Biochemist: The target is a bacterial ferrous iron transporter FeoA-like domain-containing protein: MKEHRSIRQMAVGEKACIARISAEGELGRRIRDMGLVPGAEVEIVGRAPLNDPVALRLKGFTLSLRNNEADYLFVAKRNGDQA

The starting binder is a nanobody, numbered sequentially along its chain: QVQLVESGGGLVQAGGSLRLSCAASGSIPRILFMGWYRQAPGKQRELVAVIYSNGRTNYADSVEGRSTISSDNAKNTVYLQLSSLKPEDTAVYYCNAAIASDRGFTQVNDYWGQGTQVTVSS

Predicted complex (target, then binder):
């Protein structure tokens, strides 16, 4: 999984696309119901003082995600042909 | 419980400048970002500029080099300076913010202003 990063490694203002969700069952379903699916673009818009939770912007809305949810999300940078 | 109120719109000649303001009021525990979107008739709403709580900014390509977003955190206010205005900049400009309910981000909600019209005449 060297080409996929955890969203916890992303800086505020950084955008990436979800590449993989490793959660299954109820947790995986809840993550997907929030719109966190492969191909979705996410942007880090804030982190709480202890780096948990993180606030993400999706198309149309912003949500907060605790680390025990965020640790199942892995991202890839969109192809950077536009820097 | 949060209201965003835009001001500074109006009619301006091409080549001119405007400064838009957006003040957030109400229960504002922690602003994550404030920014501006715009919507021209018949078009989709598009990002113009955003400033995050850490001071980083992002701009749409269409306004980069002709716009500056800044904030006055003590007043919960964001400003957008637009210069070298073109007729294509004509749109309703909407203030947008995401605000966390507390330092622990128990809830994060999005807010939108009512919009302010900017009209650029040729």
């Amino acid at each position: 999984m060297k080409e996929h990063r955890s969203i916890r490694q992303m800086a505020v203002g950084e955008k990436a696309c979800i590449a993989r969700i490793s959660a299954e069952g109820e947790l995986g379903r809840r993550i997907r119901d929030m719109g966190l699916v492969p191909g979705a673009e996410v942007e880090i818009v804030g982190r709480a003082p202890l780096n948990d939770p993180v606030a993400l912007r999706l198309k149309g809305f912003t949500l907060s995600l605790r680390n025990n949810e965020a640790d199942y999300l892995f991202v890839a940078k969109r192809n950077g042909d536009q820097a | 419980q949060v209201q965003l109120v835009e001001s500074g719109g109006g009619l301006v000649q091409a080549g001119g400048s405007l400064r838009l303001s957006c003040a957030a009021s109400g229960s504002i525990p922690r602003i994550l970002f404030m920014g501006w979107y715009r919507q021209a008739p018949g078009k989709q709403r598009e990002l113009v500029a955003v400033i995050y709580s850490n001071g980083r900014t992002n701009y749409a390509d269409s306004v980069e080099g002709r716009s500056t977003i800044s904030s006055d955190n003590a007043k919960n206010t964001v400003y957008l300076q637009l210069s070298s205005l073109k007729p294509e900049d004509t749109a309703v400009y909407y203030c947008n913010a995401a605000i966390a309910s507390d330092r622990g981000f128990t809830q994060v909600n999005d807010y939108w202003g009512q919009g302010t019209q900017v009209t650029v005449s040729s």

Structural biologist: The structures and binding outcomes we discuss are all computed predictions, not measurements.

Biochemist: Does Ala98Thr, in the binder's CDR3, strengthen binding to the target?

Structural biologist: No, predicted binding gets much weaker. Ala98 rests against target Thr62, and with threonine there the binder has no reliable placement. The added hydroxyl may be poorly accommodated in this spot.

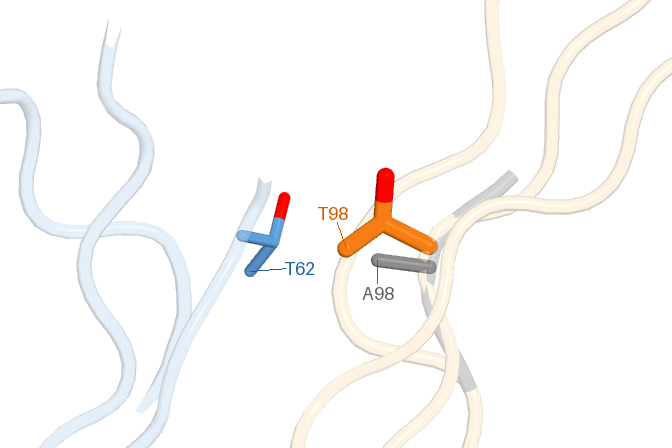
Ala98Thr is overlaid on the earlier pose, with the old side chain gray, the new one orange and target Thr62 blue. Each close-up shows one of several predicted models, with close polar atoms joined by dashes; the text counts only contacts that most of the models share.

Biochemist: Is the Pro29Phe variant, in CDR1, an improvement over the running best?

Structural biologist: No, it's a predicted step backward. Pro29 has no consistent target contact, yet the variant's binding position is uncertain. The contacts don't explain this, though proline's rigidity may help shape the loop.

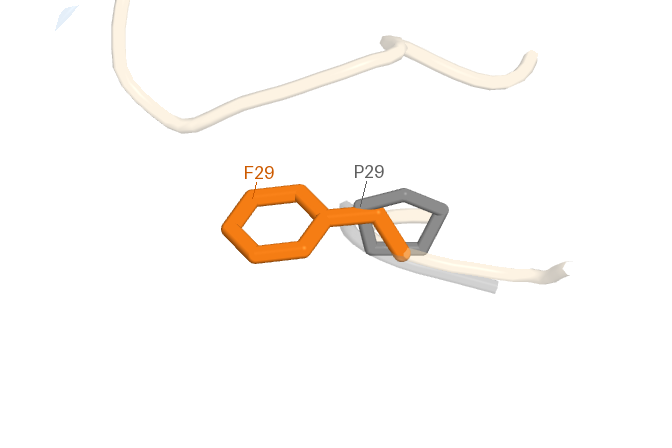
Pro29Phe is shown with no target residue near enough to draw.

Biochemist: Can you tell me whether Thr106Asn with Asp110Asn, both in CDR3, improves or worsens binding?

Structural biologist: The pair greatly worsens predicted binding, leaving no dependable complex. Thr106 has no regular partner, but Asp110 lies against target Phe61 and Thr62 and hydrogen-bonds to Thr62, including its backbone. Losing that negative charge is a plausible cause, although neither replacement is tested alone.

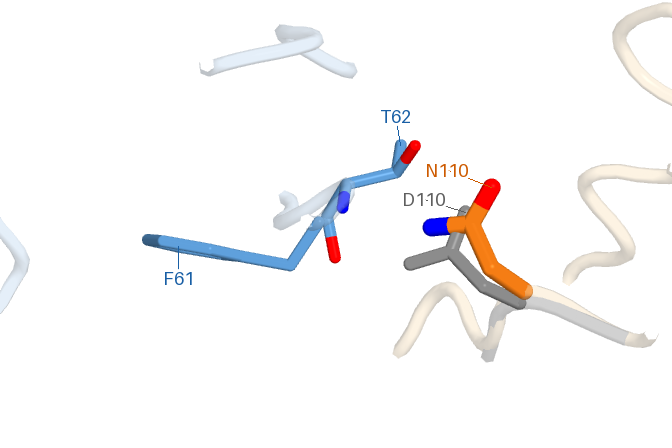
Asp110Asn is overlaid on the earlier pose beside target Phe61 and Thr62.

Biochemist: Does Arg30Ser in CDR1, together with Asn109Asp in CDR3, strengthen binding?

Structural biologist: No, binding is expected to weaken. Neither original residue touches the target consistently, and the variant can't be placed with confidence, so the contacts offer no explanation.

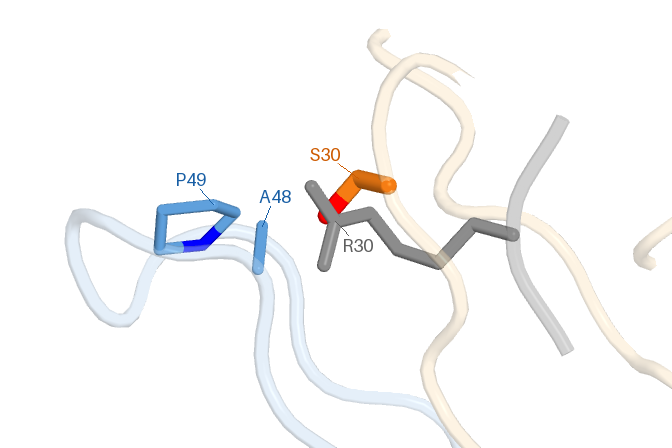
Arg30Ser is shown with target Ala48 and Pro49.

Biochemist: Is Val108His, in CDR3, an improvement over the running best?

Structural biologist: No, it's a large step backward in the prediction. Val108 sits against Thr62, on a target strand, and histidine leaves the binding arrangement unresolved. A larger, more polar ring may not fit where the compact valine does.

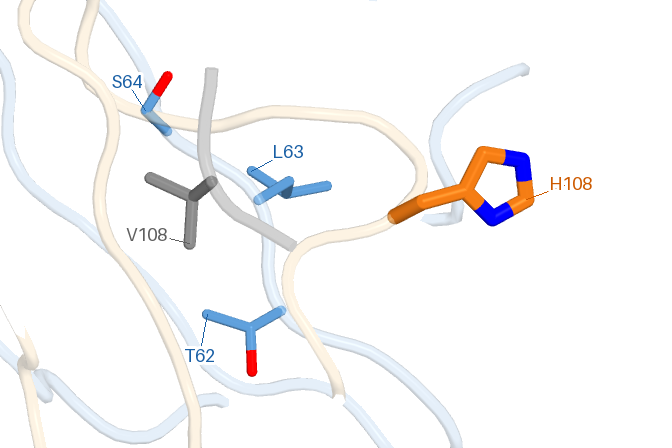
Val108His is overlaid on the earlier pose beside target Thr62, Leu63 and Ser64.

Biochemist: Does Phe105Ser, also in CDR3, improve or worsen binding?

Structural biologist: It sharply worsens modelled binding. Phe105 nestles against target Gly46, Arg47, Ala48, Pro53 and Ala55, while its backbone hydrogen-bonds to Ser64. With serine, no convincing complex emerges. Serine could still offer the backbone bond, so the ring's broad nonpolar surface is probably what matters.

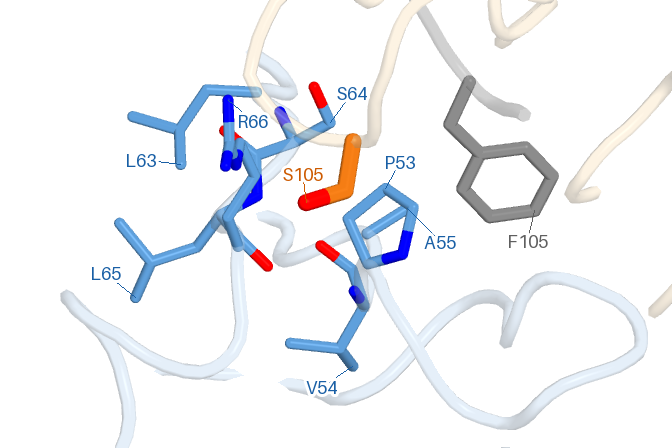
Phe105Ser is overlaid on the earlier pose near target Pro53, Ala55 and Ser64.

Biochemist: Do Phe33Ala in CDR1 and Arg103Ser in CDR3 strengthen binding?

Structural biologist: Yes, they strengthen predicted binding, and both enter the running best. Phe33 presses against target Val45 and Arg57, contacts that alanine gives up. Ser103 touches target Pro49 as the arginine does, and binder Val108 gains contact with target Ala55. Removing bulk may let CDR3 settle more comfortably, but I can't credit either replacement alone.

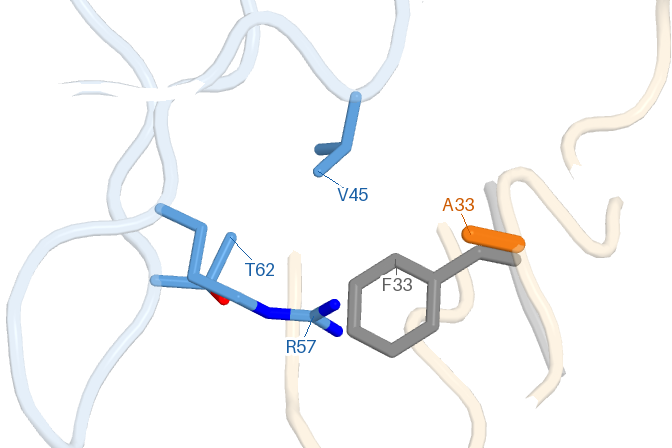
Phe33Ala is shown with target Val45, Arg57 and Thr62.

Biochemist: Is the variant with Asn54Ser in CDR2 and Asn96Gln in CDR3 an improvement?

Structural biologist: No, it's predicted to be on par, so neither is kept. Asn54 leans on target Val12, which serine only grazes. Asn96 hydrogen-bonds to target Arg57, which the longer glutamine just brushes. Those contacts can apparently loosen at little net cost.

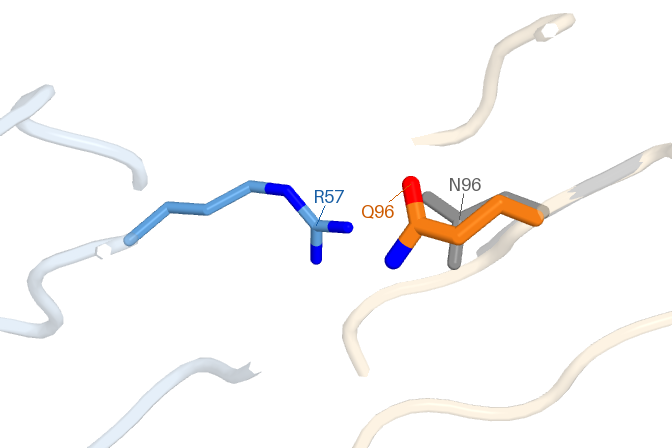
Asn96Gln is shown with target Arg57.

Biochemist: Can you tell me whether Asn109Asp with Asp110Glu, in CDR3, improves or worsens binding?

Structural biologist: The pair improves computed binding and is carried forward. Going into this trial, Asp110 has a salt bridge to target Arg57 and hydrogen bonds to target Thr62. Glu110 keeps the bridge and simply rests against Thr62, while binder Val108 gains a backbone hydrogen bond to that threonine. Position 109 goes from no stable contact to grazing Thr62. Glutamate's extra reach may preserve the charge pairing while letting the backbone settle, though the two replacements aren't separated.

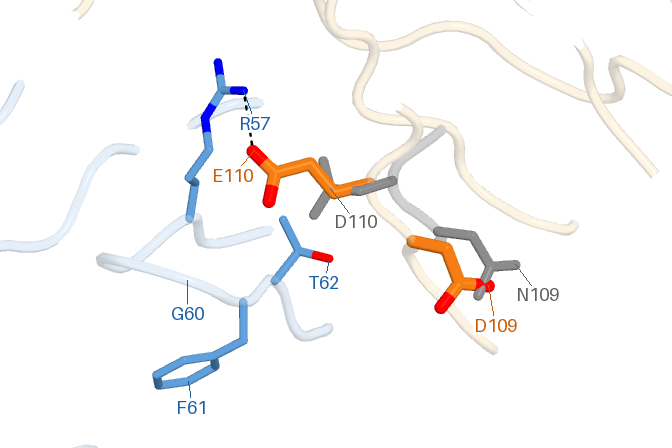
Asp110Glu and Asn109Asp are shown with target Arg57, Gly60, Phe61 and Thr62.

Biochemist: Does Val108Pro strengthen binding?

Structural biologist: No, predicted binding gets far weaker, with no trustworthy placement. Val108 now touches target Ala55 as well as making its backbone bond to target Thr62. Proline lacks an amide hydrogen and restricts the backbone, so it may disrupt that pairing with the strand.

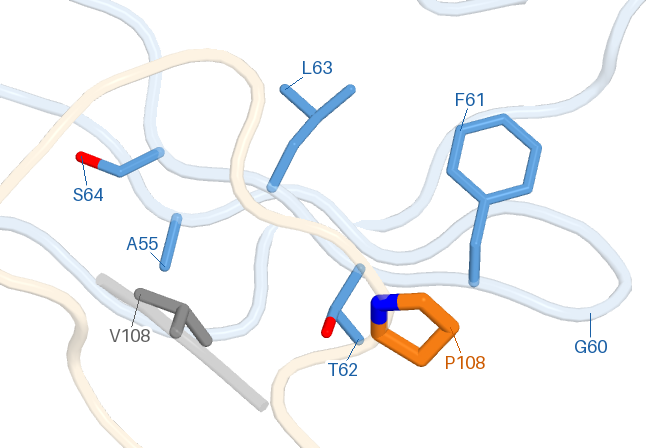
Val108Pro is overlaid on the earlier pose near target Ala55, Thr62 and Ser64.

Biochemist: Is Asn54Asp with Glu110Asp an improvement over the running best?

Structural biologist: No, it's modelled as a step backward. Asp54 retains only a faint version of asparagine's contact with target Val12. Asp110 keeps the bridge to target Arg57 and recovers its hydrogen bonds to target Thr62, but binder Val108 trades its backbone bond to Thr62 for simple packing. Binder Arg56 also loses contact with target Gly13. This fits a preference for the longer acid at 110, although Asp54 may contribute.

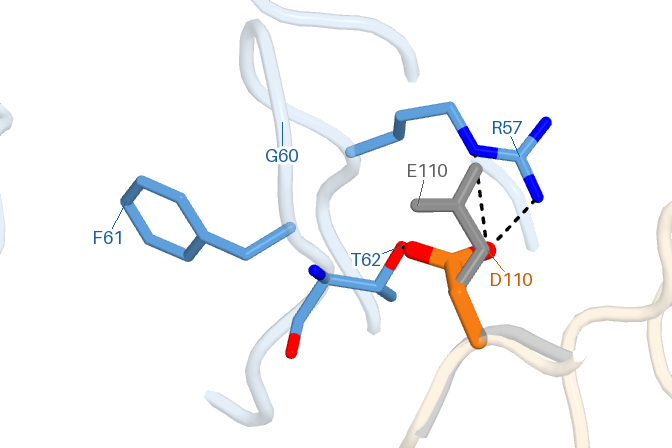
Glu110Asp is shown with target Arg57, Gly60, Phe61 and Thr62.

Biochemist: Does Asn58Tyr in CDR2, combined with Phe105Glu in CDR3, improve or worsen binding?

Structural biologist: It worsens predicted binding severely, and no clear binding position remains. The pair replaces Asn58, which hydrogen-bonds to the backbone of target Gly13, and puts a charge where the Phe105 ring covers target Pro53, Ala55 and their neighbours. The earlier serine trial suggests that losing the ring could suffice, but tyrosine's share is unknown.

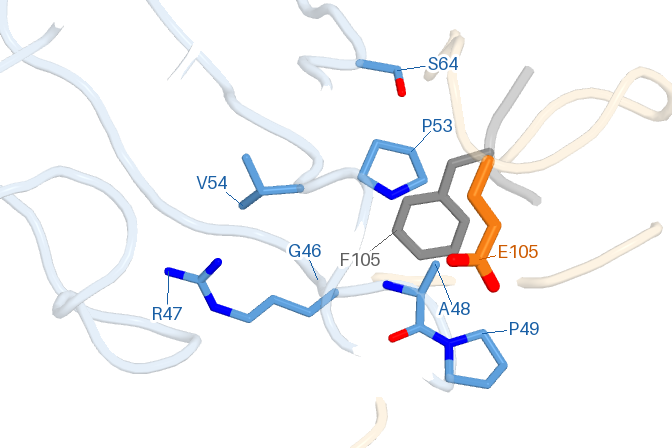
Phe105Glu is overlaid on the earlier pose near target Gly46, Arg47, Ala48, Pro53 and Ser64.

Biochemist: Do Arg56Asn in CDR2 and Val108Tyr in CDR3 strengthen binding?

Structural biologist: No, binding is expected to be much weaker. Arg56 hydrogen-bonds to the backbone of target Val12 and lies against Gly13, while Val108 holds target Ala55 and Thr62. The variant's contacts are too uncertain to describe. Asparagine may be too short, tyrosine too bulky, or both.

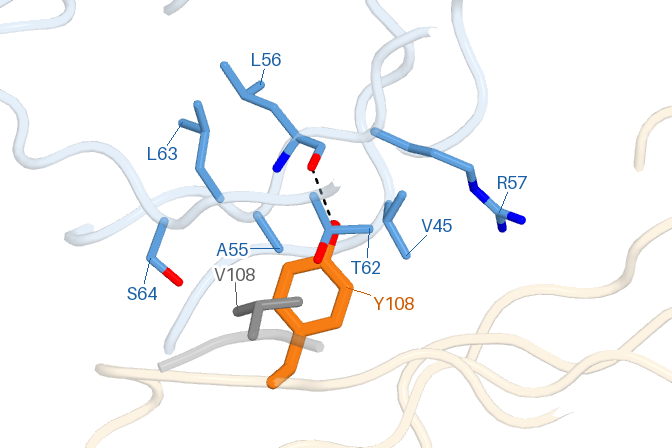
Val108Tyr is shown with target residues including Val45, Ala55, Arg57 and Thr62.

Biochemist: Is the variant with Arg56Tyr and Glu110Ser an improvement?

Structural biologist: No, it's a major predicted setback, without a credible complex. Tyrosine replaces the arginine that reaches target Val12 and Gly13, and serine cannot form glutamate's salt bridge to target Arg57. Two parts of the interface change together, so either could be responsible.

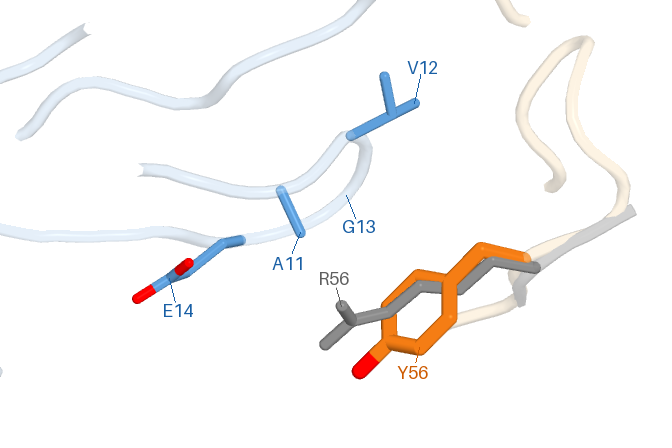
Arg56Tyr is overlaid on the earlier pose beside target Ala11, Val12, Gly13 and Glu14.

Biochemist: Can you tell me whether Val108Tyr with Asp109Thr improves or worsens binding?

Structural biologist: It greatly worsens computed binding and leaves the binder's position in doubt. Asp109 only skims target Thr62, whereas Val108 bonds to it and touches target Ala55. Given the histidine result, I suspect crowding by the ring at 108, though tyrosine is not tested alone.

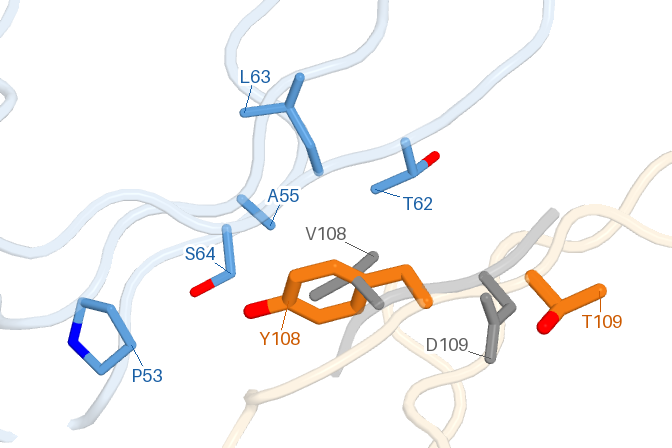
Val108Tyr and Asp109Thr are shown with target Pro53, Ala55, Thr62, Leu63 and Ser64.

Biochemist: Does Asp109Glu with Glu110Gly strengthen binding?

Structural biologist: No, modelled binding gets weaker. Either acid at 109 scarcely reaches target Thr62. Gly110 makes a backbone hydrogen bond to Thr62, but gives up glutamate's packing there and its salt bridge to target Arg57. An acid next door seemingly cannot stand in for the one at 110.

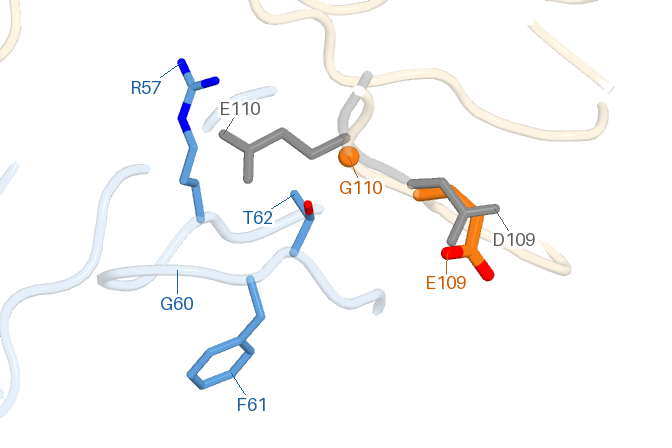
Glu110Gly and Asp109Glu are shown with target Arg57, Gly60, Phe61 and Thr62.

Biochemist: Is Ala98Val an improvement over the running best?

Structural biologist: Yes, it's a predicted improvement, and it is kept. Ala98 now hardly reaches target Val45, whereas valine fits against both Val45 and Arg57, although binder Glu110 loses contact with target Thr62. The extra nonpolar bulk probably fills a gap. Similarly shaped threonine fares very poorly, which suggests polarity matters, but that trial uses the starting design, where binder Phe33 contacts the same two target residues and may leave less room.

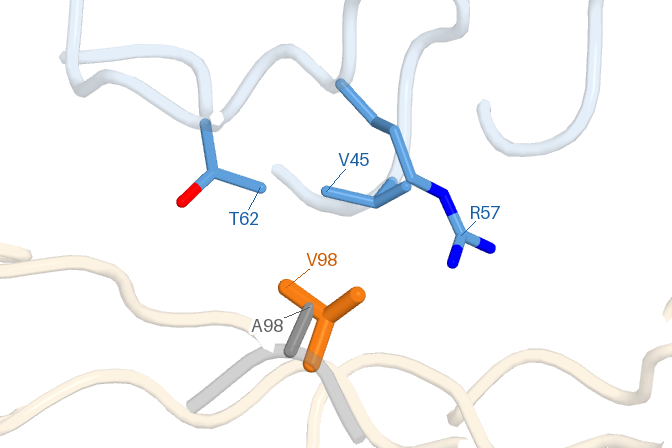
Ala98Val is shown with target Val45, Arg57 and Thr62.

Biochemist: Does Asn96Arg, in CDR3, improve or worsen binding?

Structural biologist: It worsens predicted binding drastically. Asn96 hydrogen-bonds to target Arg57, and the arginine variant has no reliable placement. Since neutral glutamine is tolerated in an earlier pair, the likely trouble is a still longer, positively charged side chain facing another arginine.

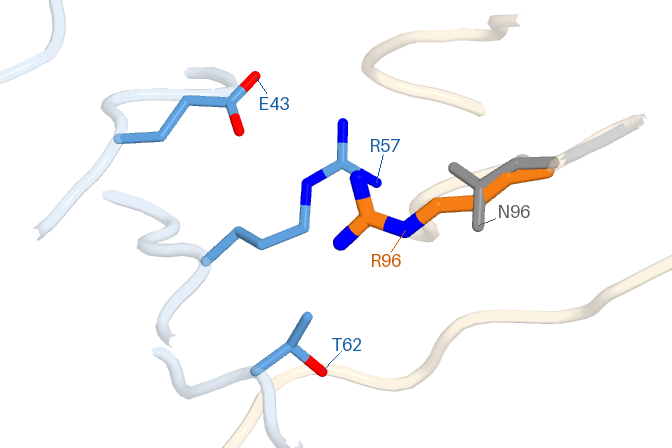
Asn96Arg is overlaid on the earlier pose beside target Glu43, Arg57 and Thr62.

Biochemist: Which design is best overall?

Structural biologist: The one carrying Phe33Ala, Ala98Val, Arg103Ser, Asn109Asp and Asp110Glu. It is predicted to bind far better than the start, with a confidently modelled interface: QVQLVESGGGLVQAGGSLRLSCAASGSIPRILAMGWYRQAPGKQRELVAVIYSNGRTNYADSVEGRSTISSDNAKNTVYLQLSSLKPEDTAVYYCNAVIASDSGFTQVDEYWGQGTQVTVSS

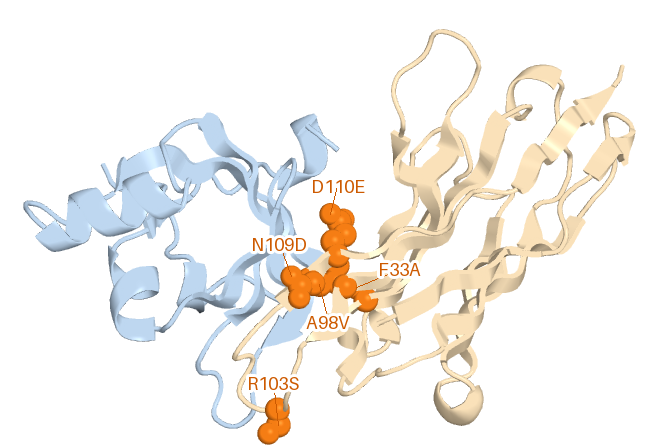
The final complex shows the target in pale blue and the binder in pale orange, with side chains that differ from the start as orange spheres.

Biochemist: So what does this target want from a binder?

Structural biologist: The predictions favor a CDR3 fitted closely to the target's strands. Keep the aromatic Phe105 over target Gly46 to Ala48, Pro53 and Ala55, and the compact Val108 against Ala55, with their respective backbone bonds to target Ser64 and Thr62.

Around target Arg57, they favor an acid at binder position 110, best as glutamate alongside Asp109, and a neutral polar residue at 96. A small hydrophobic valine at 98 reaches both Arg57 and Val45 on the target. Smaller side chains at binder positions 33 and 103 are favored as a pair.

Elsewhere in the modelled interface, binder Tyr37 hydrogen-bonds to target Arg57, and binder Leu32 touches target Val45. In CDR2, Tyr52, Asn54, Arg56 and Asn58 cover target Val12 and Gly13, with Tyr52 also reaching Val45 and hydrogen-bonding to Glu43. None of these is replaced alone, so their individual importance remains open.

The predictions argue against removing the ring at 105 or the acid at 110, and against rings or proline at 108, arginine at 96 and, at least in the starting design, threonine at 98 or phenylalanine at 29.